User: An arginine on one strand of my target, a double-stranded beta-helix domain from Corynebacterium, lies against two aromatic rings of an antibody Fv and hydrogen-bonds to its backbone.

The target: MTERSTAQHTFIPDLTSPKDVEGGRAVPQVKVEANVDGARVVRIAFQPGDVFADHKAPKPILVMGQLGRIEFTVWPGSEAEGTPEIVELTPGTAIHVPAHQLHALRSLGDAPAAATLILLTGE

The starting Fv: VH: DVQLQESGPGLVKPSQSLSLTCTVTGYSIKSYYHWNWIRQFPGNKLEWMGYINFKGKTYYNPSLKSRISITRDTSKNQFFLQLNSVTTEDTATYYCAILLGARKYWGQGTLVTVSA VL: DIVLTQSPTIMSVSPGEKVTLTCSASSSVVPYFMYWYQQKPGSSPKVWIYSASDLGSGVPARFSGSGSGTSYSLTISSMEAEDAASYFCLQIEQNPFTFGGGTKLELK

A model of the two together, with the target as the first chain:
Amino acid sequence: MTERSTAQHTFIPDLTSPKDVEGGRAVPQVKVEANVDGARVVRIAFQPGDVFADHKAPKPILVMGQLGRIEFTVWPGSEAEGTPEIVELTPGTAIHVPAHQLHALRSLGDAPAAATLILLTGE
Amino acid sequence: DVQLQESGPGLVKPSQSLSLTCTVTGYSIKSYYHWNWIRQFPGNKLEWMGYINFKGKTYYNPSLKSRISITRDTSKNQFFLQLNSVTTEDTATYYCAILLGARKYWGQGTLVTVSA
Amino acid sequence: DIVLTQSPTIMSVSPGEKVTLTCSASSSVVPYFMYWYQQKPGSSPKVWIYSASDLGSGVPARFSGSGSGTSYSLTISSMEAEDAASYFCLQIEQNPFTFGGGTKLELK
């Protein structure tokens, strides 16, 4: 809470929590947590076995591990061609992906996982 | 390219089981994706039946409850549908598919008619 | 279950006209998990638009998709004869996955 009704900052409290992610989902829970200057902050929460299949974003993204283990796959272009690079996202790691570059995420292990995706909408 | 092909009997008697095979080429079913069964009824309504994921775990449409079983044989790169206790209302074209992603990953479909 | 409602069931359109197909969801769906499929008679469905707005492989640029929450649309900027087909929306956010009832797009 701020002293002013027009505060210029935005607090985002729940990036690491897998709260209220029900079992039986086919895909991870995706929630926009904030739209701020030049960025959209998105929380992606996984139950074990959840897959966010290959897709592209219209703007560059920065994806940070927040909880558990996530396999992040990046293809060299906008199609599922060539040899993908695979990295593991855990808390304290991140990957940048240019706009339109194909990527996918899946949870690893038997515990919930979460990532924060920042869509770089500005400039 | 990934290709999916359905095979199995086109005619099944009521109260028996419907069994179909999806043969996948160009991609390993253990590597990635959820491997789905979908059916399309006369009149074009589409129903998602369930999938087996790349780890071998299954998820089913609650409407099919204990009648459905989806299994796989990774050595043959195949996954299977079994639907028990069929009625004429199970007459449909059955597809195997990958539903996620930009690439088109549906089989050609196979008509299964349930008739005495 | 999330119910997807497509209206109208049949739409007849002259060549060159703009077409807008709609898909209404009974509860909110994240755009990443809303898809559109095209199906021609005798053929399997083909993914046409994925994640609400991204064109499938080989889909002509005259197609576009938009929407969020409970309201999604597929637009054809200028109708061509090859666009006559049935179009289905699909949500893959929640089990069970559900399809809309489809809109059959016909050429006048």
């Amino acid at each position: 809470m701020t002293e002013r009704s027009t505060a210029q900052h935005t607090f985002i409290p729940d990036l690491t929590s897998p709260k209220d992610v029900e079992g039986g989902r086919a895909v991870p829970q995706v929630k926009v947590e904030a739209n701020v200057d030049g960025a959209r902050v998105v929380r992606i929460a996984f139950q074990p076995g959840d897959v966010f299949a290959d897709h592209k974003a219209p703007k560059p993204i920065l994806v940070m591990g927040q909880l558990g283990r996530i396999e992040f796959t990046v293809w060299p272009g906008s199609e599922a061609e060539g040899t993908p690079e695979i990295v593991e996202l855990t808390p304290g790691t991140a990957i940048h992906v240019p706009a339109h570059q194909l990527h996918a995420l899946r949870s690893l292990g038997d515990a919930p996982a979460a990532a924060t995706l920042i869509l770089l909408t500005g400039e | 390219d990934v290709q999916l092909q359905e095979s199995g009997p086109g005619l099944v008697k009521p109260s028996q089981s419907l069994s179909l095979t999806c043969t996948v080429t160009g991609y390993s079913i253990k590597s990635y994706y959820h491997w789905n069964w979908i059916r399309q009824f006369p009149g074009n309504k589409l129903e998602w039946m369930g999938y087996i994921n790349f780890k071998g775990k299954t998820y089913y449409n609650p409407s099919l409850k204990s009648r459905i079983s989806i299994t796989r044989d990774t050595s043959k790169n195949q996954f299977f549908l079994q639907l028990n206790s069929v009625t004429t209302e199970d007459t449909a074209t059955y597809y195997c598919a990958i539903l996620l992603g930009a690439r088109k990953y549906w089989g050609q479909g196979t008509l299964v008619t349930v008739s005495a | 279950d999330i119910v997807l409602t497509q209206s109208p069931t049949i739409m007849s359109v002259s060549p060159g006209e703009k077409v807008t197909l709609t898909c209404s969801a009974s509860s909110s769906v994240v755009p990443y998990f809303m898809y559109w499929y095209q199906q021609k008679p005798g053929s399997s469905p083909k993914v046409w638009i994925y994640s609400a707005s991204d064109l499938g492989s080989g889909v002509p640029a005259r197609f576009s998709g938009s929407g969020s929450g409970t309201s999604y649309s597929l637009t054809i900027s200028s109708m061509e004869a090859e666009d006559a087909a049935s179009y289905f929306c699909l949500q893959i956010e929640q089990n069970p996955f559900t399809f809309g009832g489809g809109t059959k797009l016909e050429l006048k």

Advisor: That is target Arg106, numbering each chain sequentially rather than by an antibody scheme. All structures and binding effects here are computed predictions, not experimental measurements.

User: The opening round is heavy-chain F54Y, where the phenylalanine rests against target Val51 and Arg106. What would you expect?

Advisor: Probably stronger binding, so it becomes the running best. Tyrosine keeps both contacts and adds a hydrogen bond to the target's Ser107 backbone. That likely explains the gain, although heavy-chain Tyr33 loses its bond to target Asp54.

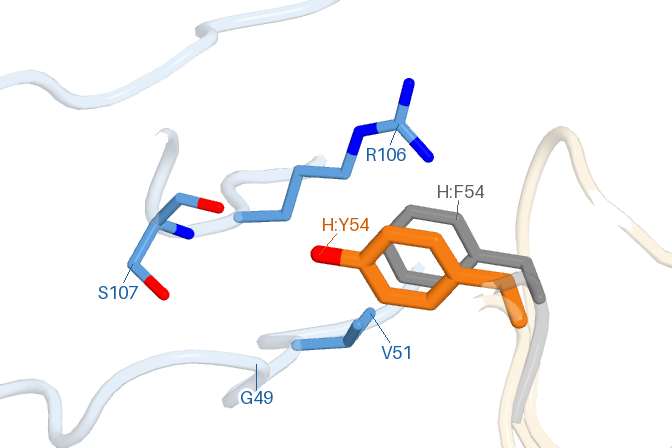
Heavy-chain F54Y near target Val51, Arg106 and Ser107, with the old side chain gray, the new one orange and target residues blue. These views use one predicted model apiece and draw its polar contacts as dashes; the text counts only contacts that most of the models share.

User: Does heavy-chain Y54F + light-chain Y50T + light-chain D54N weaken or strengthen the grip? Besides that new tyrosine, it replaces light-chain Tyr50, which touches target His55 and hydrogen-bonds to Lys56, and an aspartate grazing Lys56.

Advisor: It greatly weakens the predicted grip, leaving no reliable pose. The starting design tolerates phenylalanine, so the light-chain substitutions probably contribute.

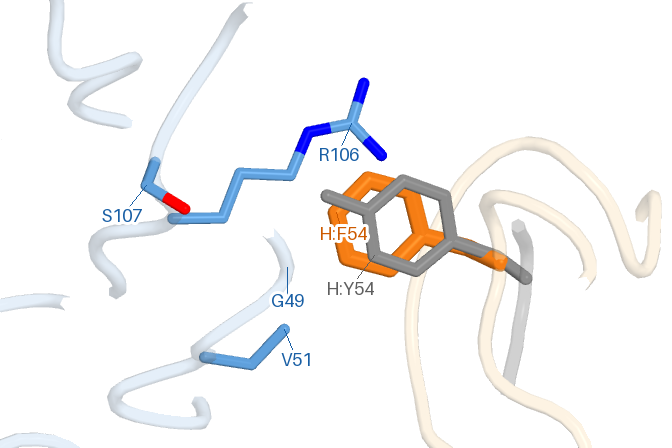
Heavy-chain Y54F beside target Val51, Arg106 and Ser107.

User: How does heavy-chain Y32H change affinity? This tyrosine lies against target Val51 and Arg106.

Advisor: It probably lowers it. Histidine reaches both residues, so the contacts offer no clear explanation.

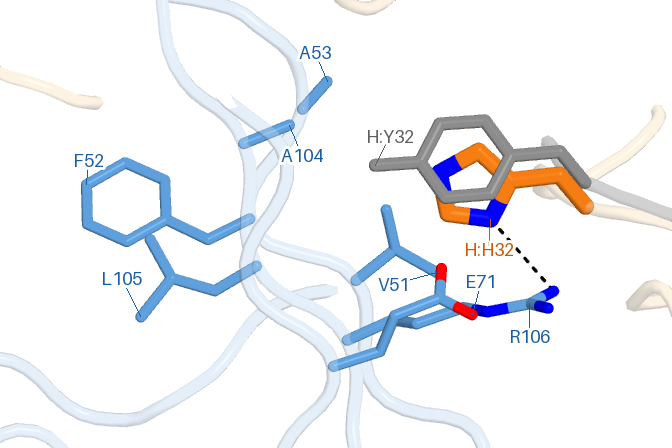
Heavy-chain Y32H near target Val51, Ala104 and Arg106.

User: Heavy-chain Ala102 hydrogen-bonds through its backbone to target Asp54. Does A102P hold on more tightly?

Advisor: Seemingly not; the predicted grip loosens and the pose becomes uncertain. Proline lacks a backbone NH and stiffens loops, and either could disrupt that bond.

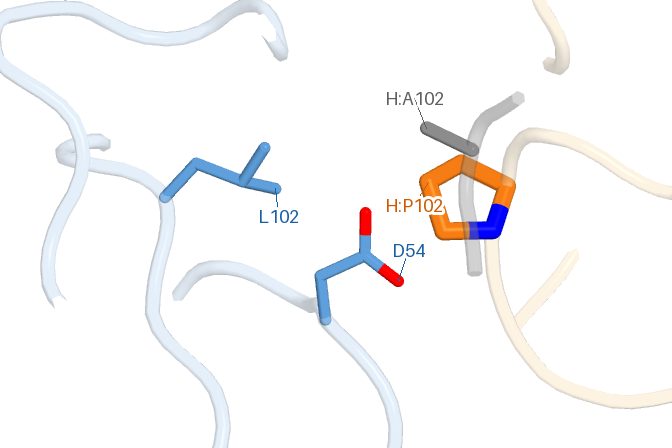
Heavy-chain A102P near target Asp54 and Leu102.

User: Would light-chain Y50W, replacing the framework tyrosine against target His55 and Lys56, leave binding unaffected?

Advisor: No, predicted binding drops, with no dependable pose. Tryptophan is bulkier and lacks the hydroxyl, so it may fit poorly beside Lys56.

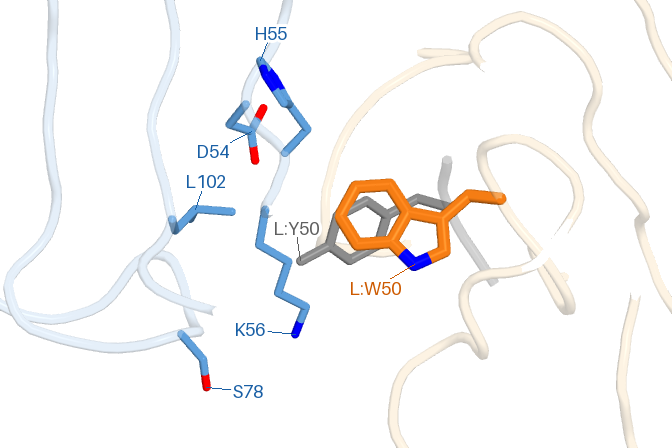
Light-chain Y50W beside target His55 and Lys56.

User: Is heavy-chain S31N + heavy-chain K55R + light-chain F97M better, worse or the same? The serine's backbone bonds to target Arg106, the lysine bonds to the target's Gly109 backbone, and the phenylalanine touches target Ala26.

Advisor: Far better in the prediction, and all three carry forward. The asparagine and methionine preserve the old contacts. The arginine touches target Gly49, bonds to the Ser107 and Gly109 backbones, and forms a salt bridge with Asp110. Its guanidinium can serve several acceptors at once, a plausible advantage, but no variant isolates it.

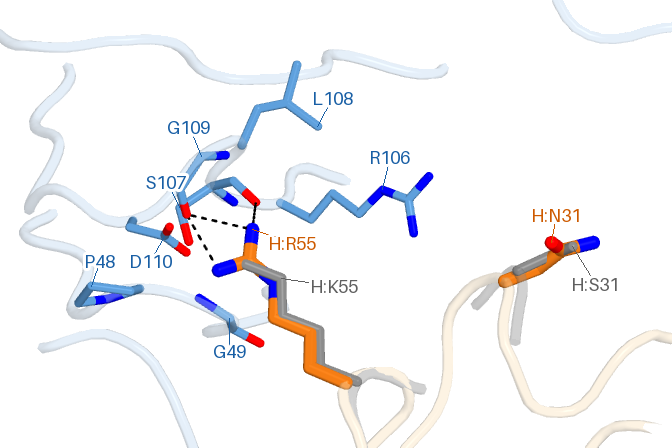
Heavy-chain K55R + S31N near target Gly49, Arg106, Ser107, Gly109 and Asp110.

User: Light-chain Ser57 just brushes target Glu79. What should S57H do to binding?

Advisor: Probably nothing, so serine stays. Histidine makes equally marginal contact, suggesting this position is peripheral.

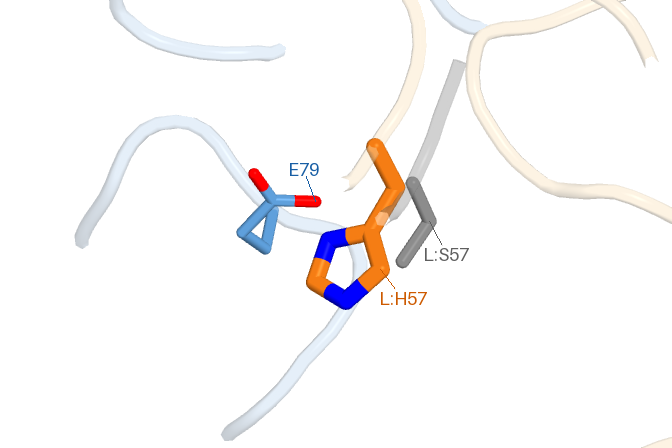
Light-chain S57H near target Glu79.

User: Light-chain Phe33 nestles against target Val27, Val30 and Phe52. Does F33P strengthen or weaken the grip?

Advisor: It sharply weakens the modelled grip. Proline makes no lasting contact, and light-chain Val30 loses touch with target Val30. The large ring probably anchors this loop on the hydrophobic patch.

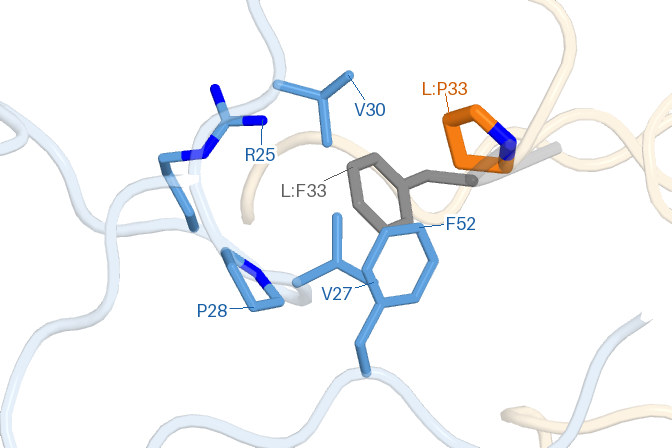
Light-chain F33P beside target Val27, Val30 and Phe52.

User: How does heavy-chain Y32M + light-chain V30W + light-chain E93Q change affinity? The tyrosine touches target Val51, Ala104 and Arg106, and the valine meets target Val30. The glutamate touches target Val27 and forms a salt bridge with Arg25.

Advisor: Predicted affinity falls steeply. Methionine and tryptophan keep the old partners, while glutamine trades the glutamate's contacts for a backbone bond to target Ala26. Lost charge pairing or tryptophan's bulk could be responsible, but the effects cannot be separated.

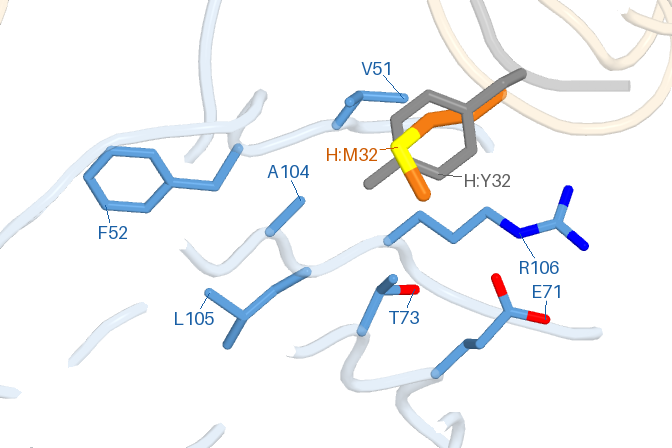
Heavy-chain Y32M near target Val51, Ala104 and Arg106.

User: Does heavy-chain N31R + heavy-chain Y54F + light-chain I92W hold more tightly? The asparagine's backbone bonds to target Arg106. The tyrosine touches target Gly49, Val51 and Arg106 and bonds to Ser107, while the isoleucine skims target Ala26 and Val27.

Advisor: Seemingly not; the computed grip is far looser, and no trustworthy pose emerges. An arginine might repel target Arg106, or tryptophan might crowd the interface, but neither is tested alone.

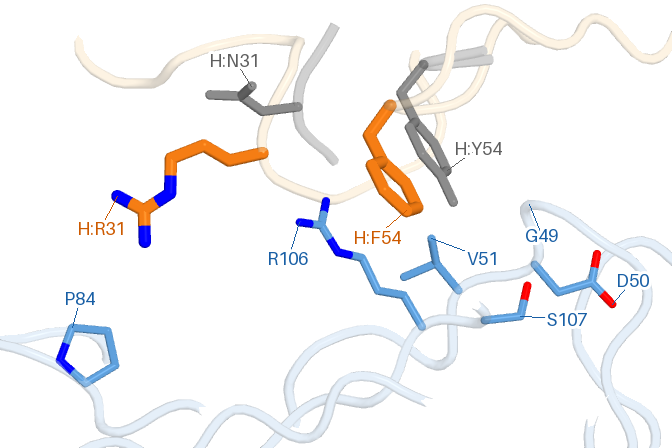
Heavy-chain Y54F + N31R near target Val51, Arg106 and Ser107.

User: Would heavy-chain Y32H leave the current running best unaffected? The tyrosine here touches target Val51, Ala104 and Arg106.

Advisor: No, predicted binding rises, and histidine is kept. It retains Val51 and Arg106, and heavy-chain His34 gains contact with target Ala26 and Val51. Heavy-chain Tyr54, however, loses target Val51, Arg106 and its Ser107 bond. The same substitution hurts in round three, so its value apparently depends on the substitutions adopted since.

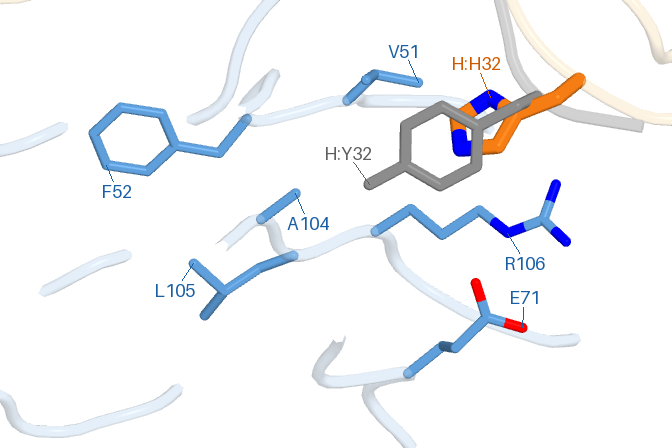
Heavy-chain Y32H beside target Val51, Ala104 and Arg106.

User: Heavy-chain Thr58 has no persistent target contact. How does T58I compare with the running best?

Advisor: It is predicted to bind better and carries forward. Isoleucine also stays clear of the target, but heavy-chain Arg55 gains contact with target Pro48, while heavy-chain His34 loses a bond to the target's Ala26 backbone. The benefit may come indirectly, through loop shape.

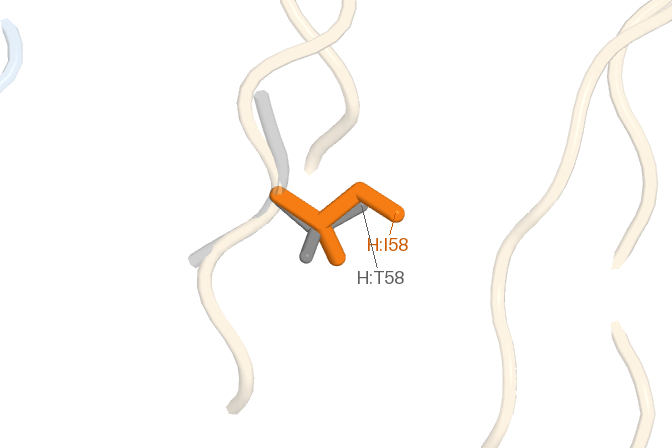
Heavy-chain T58I, with no target residue close enough to draw.

User: What would you expect from heavy-chain Y59G + heavy-chain A102G + light-chain E93S? The tyrosine touches and hydrogen-bonds to target Gly24, the alanine bonds to target Asp54, and the glutamate now only grazes target Arg25 and Val27.

Advisor: Essentially no change in predicted binding, so the running best stands. The Gly24 contacts vanish, but heavy-chain Gly102 keeps the Asp54 bond, and the serine's backbone bonds to Arg25. Gains and losses may cancel.

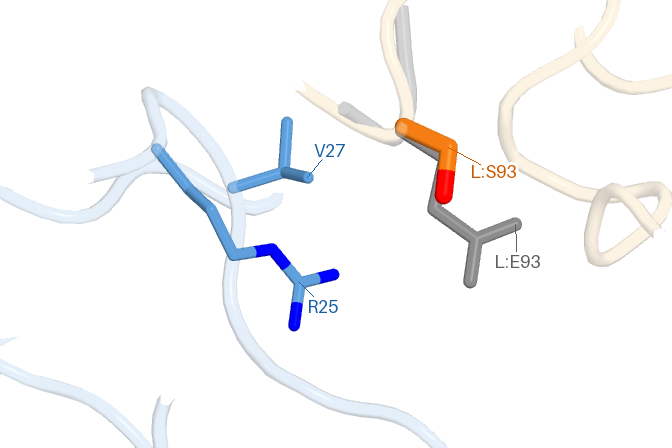
Light-chain E93S near target Arg25 and Val27.

User: Does heavy-chain Y54A + light-chain Y32I + light-chain D54L weaken or strengthen the grip? The old residues respectively touch target Gly49, lie against target Phe52 and His55, and skim target Lys56.

Advisor: It weakens the predicted grip greatly, and the pose shifts. Alanine loses contact, isoleucine meets target Val30 and Phe52 but misses His55, and leucine settles against Lys56. New hydrogen bonds elsewhere apparently fail to compensate, perhaps because two broad rings are gone.

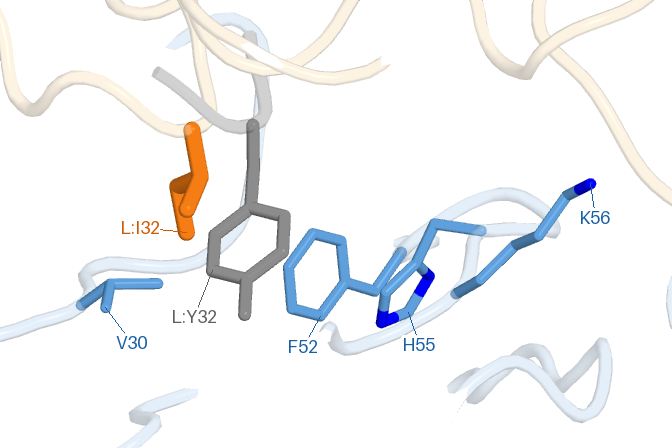
Light-chain Y32I near target Val30, Phe52 and His55.

User: How does light-chain E93Y, replacing that glutamate at the edge of target Arg25 and Val27, change affinity?

Advisor: It probably lowers it a great deal. Tyrosine hardly reaches either residue, and heavy-chain Arg55 loses target Pro48, though hydrogen bonds appear elsewhere. These contacts do not explain so large a drop; the ring may be too bulky.

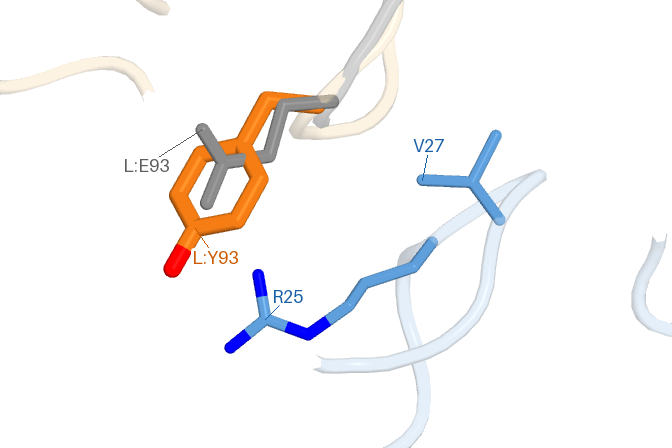
Light-chain E93Y beside target Arg25 and Val27.

User: Does heavy-chain Y51G + heavy-chain R103F + light-chain Y32F hold more tightly? The old residues respectively contact target Ala26, target Ala80, and target Phe52 and His55.

Advisor: Seemingly not; predicted binding is far weaker, without a credible pose. Glycine could leave a cavity beside Ala26, though any of the three may contribute.

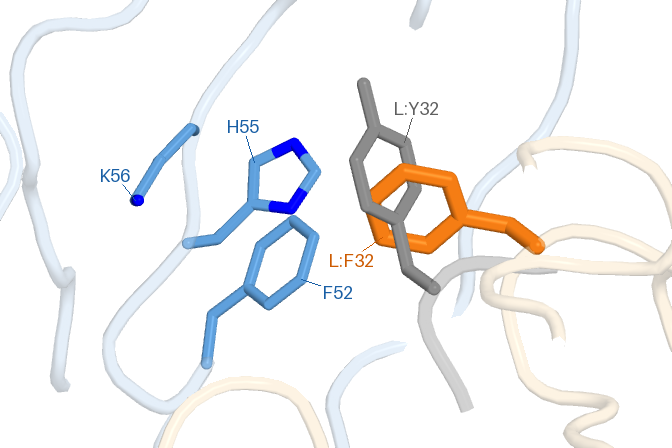
Light-chain Y32F near target Phe52, His55 and Lys56.

User: Heavy-chain Arg103 leans on target Ala80. Would R103E leave binding unaffected?

Advisor: Yes, essentially unaffected in the prediction, so arginine stays. Glutamate only brushes target Asp54 and Ala80. Tolerance of charge reversal suggests this side chain contributes little.

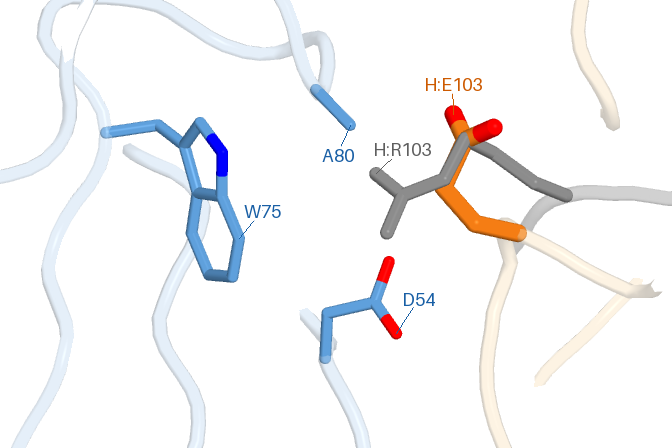
Heavy-chain R103E near target Asp54, Trp75 and Ala80.

User: Which design is best overall?

Advisor: The one from round twelve, carrying heavy-chain S31N + Y32H + F54Y + K55R + T58I and light-chain F97M. It is predicted to bind far better than the start, with a confidently modelled interface.

Its sequence: VH: DVQLQESGPGLVKPSQSLSLTCTVTGYSIKNHYHWNWIRQFPGNKLEWMGYINYRGKIYYNPSLKSRISITRDTSKNQFFLQLNSVTTEDTATYYCAILLGARKYWGQGTLVTVSA VL: DIVLTQSPTIMSVSPGEKVTLTCSASSSVVPYFMYWYQQKPGSSPKVWIYSASDLGSGVPARFSGSGSGTSYSLTISSMEAEDAASYFCLQIEQNPMTFGGGTKLELK

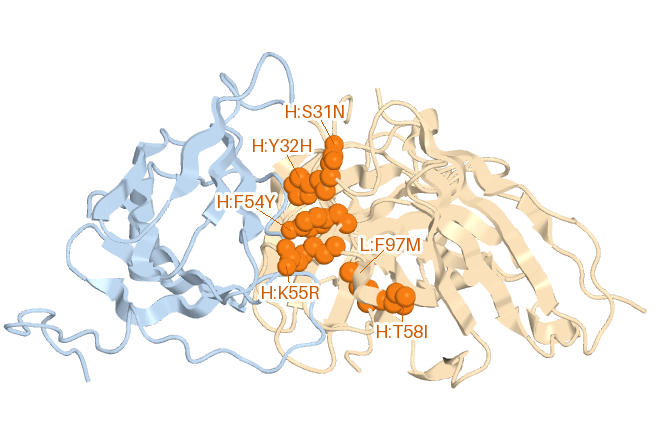
The final complex, with the target pale blue, the binder pale orange and side chains that differ from the start as orange spheres.

User: What does this target want from a binder?

Advisor: The predictions favor aromatic cover for its hydrophobic patch, most clearly light-chain Phe33 against target Val27, Val30 and Phe52. They also favor keeping light-chain Tyr32 and Tyr50 near target His55, and heavy-chain Tyr51 against target Ala26, though only Tyr50 is tested alone.

Around target Val51 and Arg106, the favored heavy-chain arrangement is a backbone bond from position 31, a ring at 32 and tyrosine at 54. Histidine at 32 helps only in the later background. Heavy-chain Arg55 supplies hydrogen bonding and positive charge for the target's Gly109–Asp110 loop, with Ile58 apparently helping indirectly. Alanine or glycine at heavy-chain 102 preserves the backbone bond to target Asp54.

Light-chain 57 and heavy-chain 103 tolerate the single substitutions tried. The predictions disfavor proline at light-chain 33 or heavy-chain 102, tryptophan at light-chain 50, tyrosine at light-chain 93, and removing several interface rings at once.